Client: Which surface of the target does this binder cover? The target is a TetR family transcriptional regulator from Sediminispirochaeta smaragdinae, and the design is a 64-residue minibinder.

Target sequence: MQVLKEEIRMRILHAAVESFYVDGFAKSKMKTIAEHATIPVGLVYSYYKSKKDLLDAVVMPVYRKITTLLRNESAGNNDTHYFFETEIPFLIDLLETDRKQAVILIDKCAGTKYEAAKDEFINLAKTHIKNYITSKKVTDMEVKDDLFHHMLATNLMESFFEITRHYKDAEWAKKMIALLAQYHFYGLEGL

Starting binder: MTEEEKAELKKKLREQMNETLEDFEDNAEAFSGGSGNPDDEDADEIAYKIFQAFETLIEKVDDL

Computed backbone of the complex, before any changes:
Amino acid sequence: MQVLKEEIRMRILHAAVESFYVDGFAKSKMKTIAEHATIPVGLVYSYYKSKKDLLDAVVMPVYRKITTLLRNESAGNNDTHYFFETEIPFLIDLLETDRKQAVILIDKCAGTKYEAAKDEFINLAKTHIKNYITSKKVTDMEVKDDLFHHMLATNLMESFFEITRHYKDAEWAKKMIALLAQYHFYGLEGL
Amino acid sequence: MTEEEKAELKKKLREQMNETLEDFEDNAEAFSGGSGNPDDEDADEIAYKIFQAFETLIEKVDDL
């Protein structure tokens, strides 16, 4: 039945999230995932051809959410405070829905096609920071240095990843994101 | 074969499939050194082919 097939798929995905989160992709085994899902390992292979296919199902949704957020730019959106205030509900929904999958993606995917995902996110954030600084018509040449933009992007993104790793609840996360945004964007305004 | 005998044979084949897949994964530990490792991809392909071979056998039980 379609309902039972979807229930089994969700059990497999849940067990995979737990296994990848605790052990990482490389050390996880399809056998162990099947045991935690309380199904035979052969049944897992009827849904997913490989551990890599299972990883895709676990992390691709959150990967797309994050890249969509970081590539979503409004022309004329040059208020960095506005960027974080406008996106806070989206970020909280991501943390409530996909927190473990996000941690798997950024910390547990060594050796996979997702190995560079964190660097990709940092580079996307760097583009926004560069565009904001350019729009402010700053004349100090060191402020235009690509390494400086990368440093700011790294600091911002790693701070958000820390919030993700240590997530307590939505109210805590809202406050932490607001503080991060205030720190980051007031610093930018001081350039 | 009776339908009851066919069902029992299918059950035994599924049990053997699961044991074989578990044994393969236990012995394939050397292949799980990381993503992009050719041995990891070969191990994934082999496990899926084992699954497919057993599914073919189980299907053929209906012809007995």
């Amino acid at each position: 039945m379609q309902v039972l097939k979807e229930e089994i798929r969700m059990r497999i995905l849940h067990a995979a999230v737990e296994s990848f989160y605790v052990d990482g992709f490389a050390k996880s085994k399809m056998k162990t995932i099947a045991e935690h899902a309380t199904i035979p390992v052969g049944l897992v292979y009827s849904y997913y051809k490989s551990k890599k296919d299972l990883l895709d199902a676990v992390v691709m949704p959150v990967y797309r959410k994050i890249t969509t957020l970081l590539r979503n730019e409004s022309a004329g959106n040059n208020d960095t405070h506005y960027f974080f205030e406008t996106e806070i509900p989206f970020l909280i929904d991501l943390l409530e829905t996909d927190r473990k999958q996000a941690v798997i993606l950024i910390d547990k995917c060594a050796g996979t096609k997702y190995e560079a995902a964190k660097d990709e996110f940092i580079n996307l954030a760097k583009t926004h920071i560069k565009n904001y600084i350019t729009s402010k018509k700053v004349t100090d040449m060191e402020v235009k240095d690509d390494l400086f933009h990368h440093m700011l992007a790294t600091n911002l993104m790693e701070s958000f990843f820390e919030i993700t790793r240590h997530y307590k609840d939505a109210e805590w996360a809202k406050k932490m994101i607001a503080l991060l945004a205030q720190y980051h964007f007031y610093g930018l305004e001081g350039l | 074969m009776t339908e009851e005998e066919k069902a029992e044979l299918k059950k035994k084949l599924r049990e053997q499939m699961n044991e074989t897949l578990e044994d393969f994964e236990d012995n394939a530990e050397a292949f799980s050194g990381g993503s992009g490792n050719p041995d990891d991809e070969d191990a994934d392909e082999i496990a899926y082919k084992i699954f497919q071979a057993f599914e073919t056998l189980i299907e053929k039980v209906d012809d007995l």

Consultant: It covers a patch of short helices and loops, where target V41, G42 and Y45 lie among the lysines K29, K31, K49, K51 and K52. The binder meets it with two helices joined by a loop. Every structure here, like every gain, loss or tie, is a computational estimate rather than a measurement.

Client: What comes of E22→R and E25→F in the binder's helix 1, with A47→V in helix 2?

Consultant: This step is predicted to bind far worse, so the starting design stays. Originally, E22 rests against target K31 and A47 against target Y45, while E25 hydrogen-bonds to Y45 and the backbone of K31. The variant has no reliable pose, but phenylalanine cannot make those bonds, and arginine may repel the lysine.

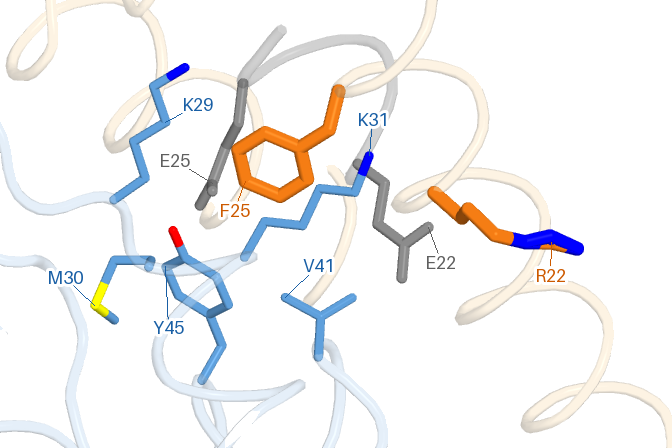
E25→F and E22→R near target M30, K31 and Y45, with old side chains gray, new ones orange and target residues blue. Each close-up shows one of several predicted models, with close polar atoms joined by dashes; the text goes by what most predictions agree on, which may be fewer bonds.

Client: And S35→G with G36→A, in the loop?

Consultant: The pair is predicted to be harmless, ranking about the same, and is not kept. Neither position has a lasting contact with the target before or after.

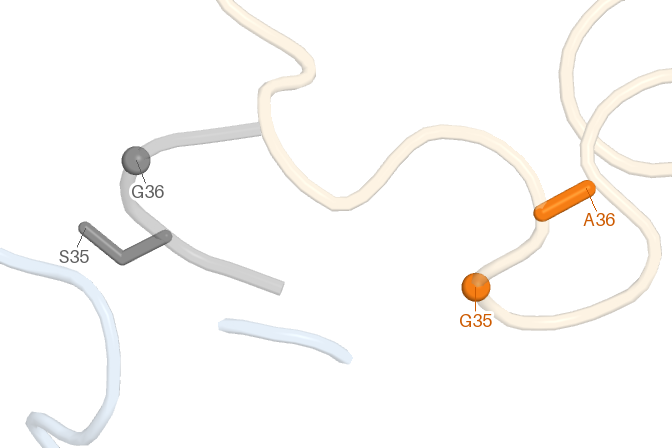
S35→G and G36→A, with the old binder laid onto the new pose and no target residue close enough to draw.

Client: How about E25→K, D44→Q and F51→Y?

Consultant: They rank far lower and are dropped. In helix 2, D44 sits against target S50, and F51 against target G42, Y45 and S46. The new contacts are uncertain, but removing two acids and adding a lysine plausibly suits this positive surface poorly.

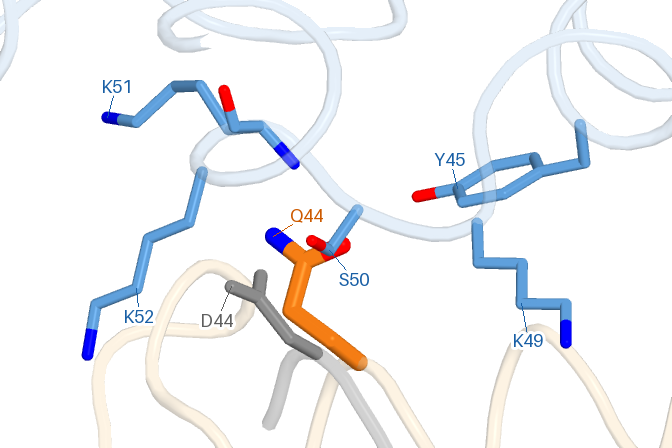
D44→Q beside target K49, S50, K51 and K52.

Client: What do E41→L, D44→A and A47→H do, all in helix 2?

Consultant: Together they are predicted to be very harmful, and the starting design stands. Leucine cannot keep E41's salt bridge to target K52, alanine offers target S50 less, and histidine may crowd target Y45. These are inferences, since the variant cannot be placed with confidence.

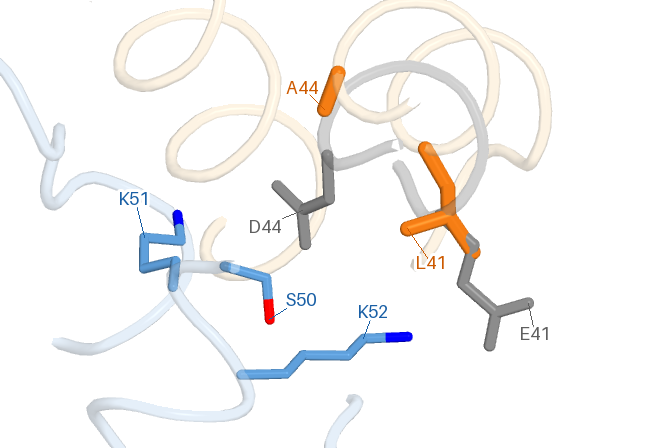
D44→A and E41→L near target S50, K51 and K52, with the variant laid onto the earlier pose.

Client: Suppose the edits are L21→I, A47→R and Y48→E?

Consultant: Predicted binding is far worse, so none is retained. In helix 1, L21 nestles against target V41 and Y45, while Y48 in helix 2 lies along target K49. No dependable pose emerges. Different branching at 21 and a long, charged side chain at 47 could both disturb the packing around target Y45.

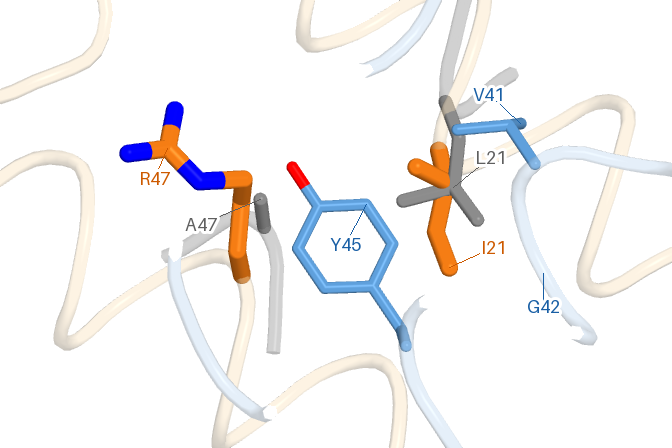
L21→I and A47→R with target V41, G42 and Y45.

Client: Where do N18→P, E22→Y and E25→D land?

Consultant: Far lower in rank, and they are discarded. N18 hydrogen-bonds to the backbone of target G42; proline lacks that polar side chain and tends to disrupt helices. Aspartate keeps E25's charge but may not reach the target backbone. Without a trustworthy pose, the cause stays open.

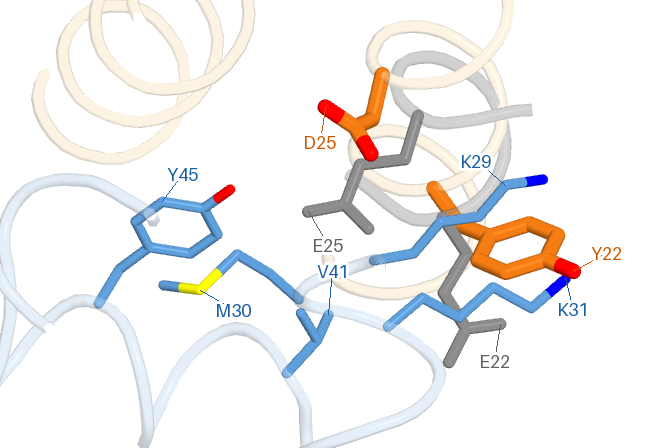
E25→D and E22→Y near target M30, K31 and V41, with the variant laid onto the earlier pose.

Client: What about N18→D, D44→E and F51→Y?

Consultant: This step is predicted to bind better and becomes the best design so far. D18 keeps the bond to target G42 and adds contact with V41. E44 still touches target S50, but now also reaches K52, with a salt bridge and a hydrogen bond to its backbone. Its extra carbon probably supplies that reach. Y51 stays on target Y45 and S46 but leaves G42.

Elsewhere, binder D39 gains a salt bridge to target K51, while E41 loses its bridge to target K52 and E25 its bond to target Y45. No single edit can take the credit.

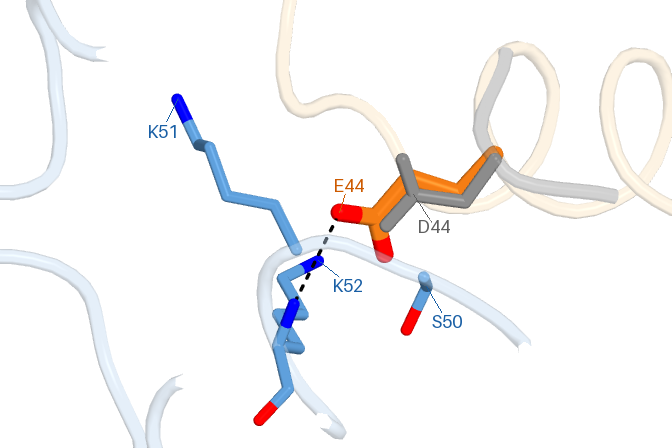
D44→E beside target S50, K51 and K52.

Client: From there, how do D40→N, E41→D and E44→W fare?

Consultant: They rank far lower and are not carried forward. N40, in the loop, loses a glancing contact with target K52, while D41 gains a salt bridge to it. W44 abandons that lysine for target M30, Y45 and K51, and binder D39 loses its bonds to target K51 and K52. The bulky ring seems to disrupt a polar network that its packing cannot replace.

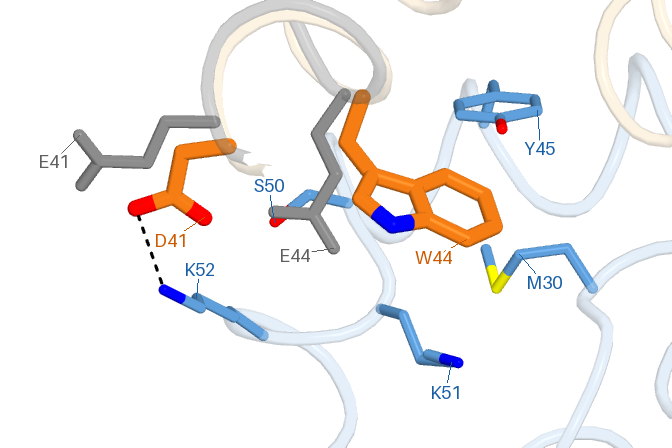
E44→W and E41→D among target M30, Y45, K51 and K52.

Client: And E41→D paired with A47→I?

Consultant: That pairing is predicted to be helpful, giving a new best design so far. D41 forms a salt bridge with target K52, which E41 only grazes. I47 meets target Y45 as alanine does, presumably covering more of the ring. Binder D26 gains a bridge to target K29 and E44 a hydrogen bond to target S50, though E25 loses its packing against target K31. Since E41→D also appears in the previous step, it is unlikely to explain that loss alone.

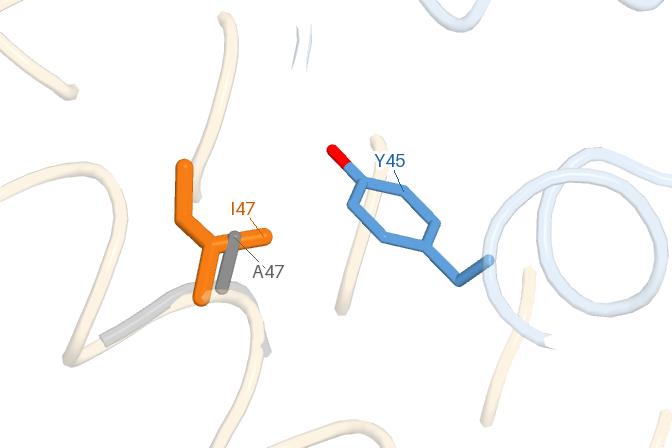
A47→I against target Y45.

Client: What happens with E25→L, D40→G and E44→K?

Consultant: The variant is predicted to bind far worse and is set aside. E25 hydrogen-bonds to the target backbone at M30 and K31, and E44 does so at K52. The new arrangement is unresolved, but neither a leucine nor a lysine side chain can accept such bonds. Glycine may also loosen the loop.

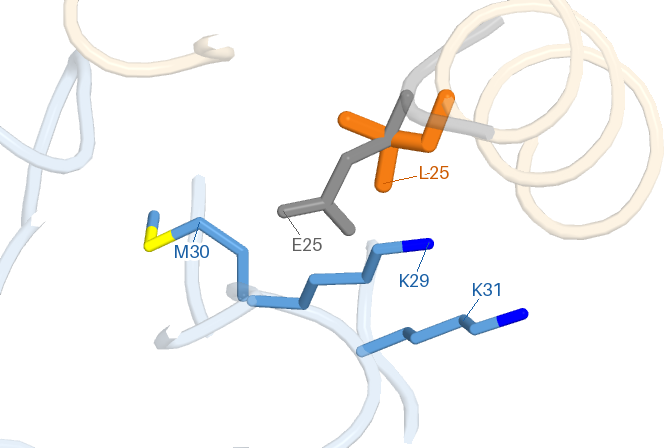
E25→L near target K29, M30 and K31, with the variant laid onto the earlier pose.

Client: How does a step with M17→G, D39→Y and Y48→E compare?

Consultant: It ranks far below the best design so far, which stays. From the loop, D39 touches target F25, pairs with K51 and makes a backbone hydrogen bond to K52. Tyrosine removes its charge, glycine may weaken helix 1 where M17 brushes target G42, and Y48→E takes the ring away from target K49. No convincing pose separates these possibilities.

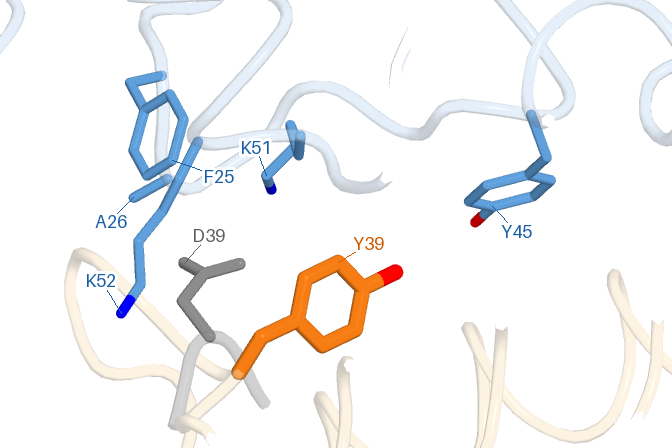
D39→Y with target F25, A26, K51 and K52.

Client: What of L21→V and D41→T?

Consultant: These are predicted to be very harmful, and both are dropped. Valine has less reach toward target V41 and Y45, and threonine cannot form a salt bridge with target K52. Either could matter, and the variant's placement is uncertain.

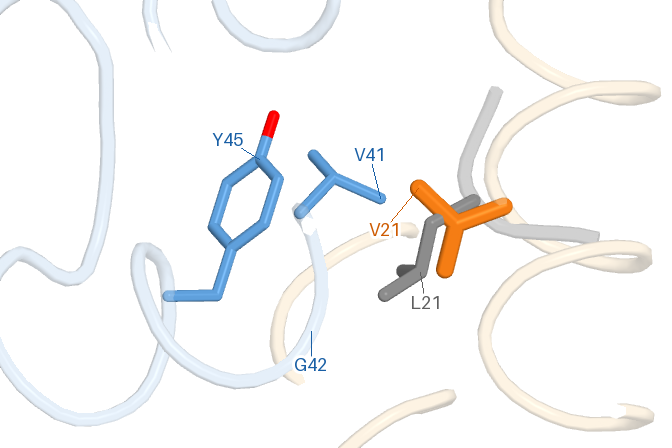
L21→V near target V41, G42 and Y45.

Client: And L21→Y, E22→V and E25→Y, along helix 1?

Consultant: The design ranks far lower, so nothing changes. Tyrosine may be too large for L21's place against target V41 and Y45, and a poor substitute for E25's carboxylate at the target backbone. With no credible pose, valine's effect beside target K31 and V41 is unknown.

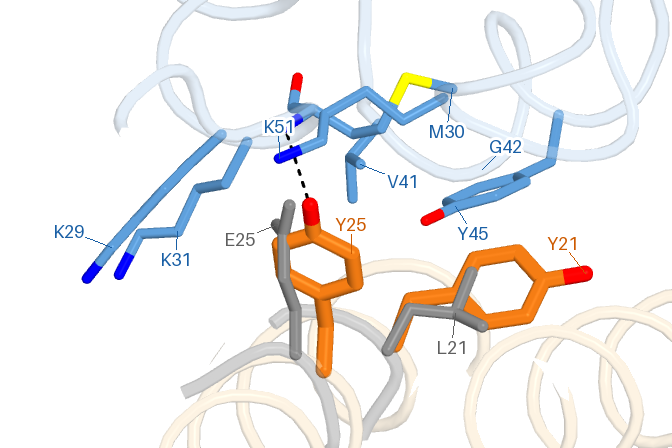
E25→Y and L21→Y among target M30, K31, V41 and Y45.

Client: What do F24→M and N27→L do in that helix?

Consultant: They are predicted to bind worse and are not adopted. Neither position steadily contacts the target, before or after. Binder E29 gains a bridge to target K29, while E44 loses its hydrogen bonds to target S50 and K52. An indirect shift is possible, but contacts at the edited sites do not explain the result.

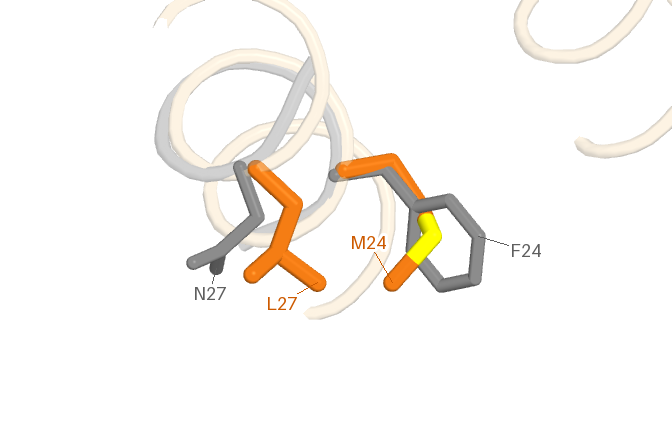
F24→M and N27→L, with no target residue near enough to draw.

Client: How about E25→R, D41→E and I47→V?

Consultant: This step is predicted to be very harmful and is left behind. Arginine puts positive charge where E25 meets target K29, M30 and K31. The other edits may weaken the bridge to target K52 and the packing on Y45, though the pose is too doubtful to tell.

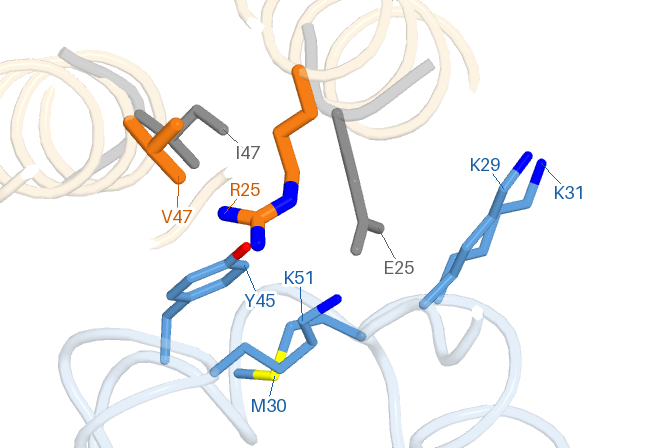
E25→R and I47→V with target K29, M30, K31 and Y45.

Client: What comes of Q16→A, E22→I and E29→S?

Consultant: They rank higher, and all three are kept. In helix 1, I22 lies against target K31 and V41 just as E22 does, and a nonpolar side chain may better suit the valine and the lysine's carbon stem. Binder positions 16 and 29 have no stable target contact on either side of this step. E44 also regains its salt bridge to target K52. The edits' separate contributions are unknown.

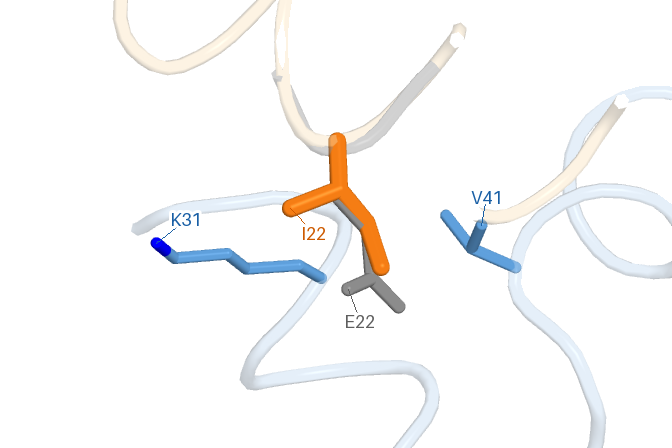
E22→I beside target K31 and V41.

Client: Which design is best overall?

Consultant: The one from that step, which ranks far higher than the start and has a confidently predicted interface. It carries Q16→A, N18→D, E22→I, E29→S, E41→D, D44→E, A47→I and F51→Y.

Final binder: MTEEEKAELKKKLREAMDETLIDFEDNASAFSGGSGNPDDDDAEEIIYKIYQAFETLIEKVDDL

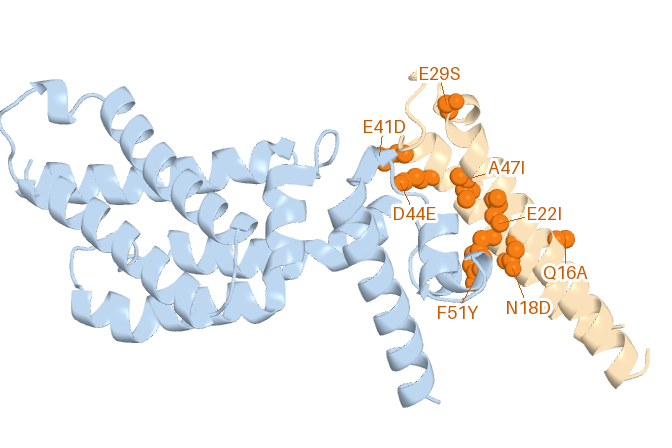
The whole final complex, with the target pale blue, the binder pale orange and side chains that differ from the start as orange spheres.

Client: So what does this target want from a binder?

Consultant: The predictions favor nonpolar packing flanked by acids. Binder L21, I22, I47 and Y51 cover the patch around target V41 and Y45, with Y48 along target K49. Among the acids, D26 pairs with target K29 and K31, D39 with target K51, and D41 and E44 with target K52. D18, E25 and E44 also hydrogen-bond to the target backbone, so reach probably matters alongside charge.

They favor keeping leucine at binder position 21 and glutamate at 25: every variant replacing either ranks far lower, although each carries other edits too. With the same caution, they argue against losing the acid at 39 or 44, placing histidine or arginine at 47, trading Y48 for glutamate, or putting proline or glycine into the contact face of helix 1.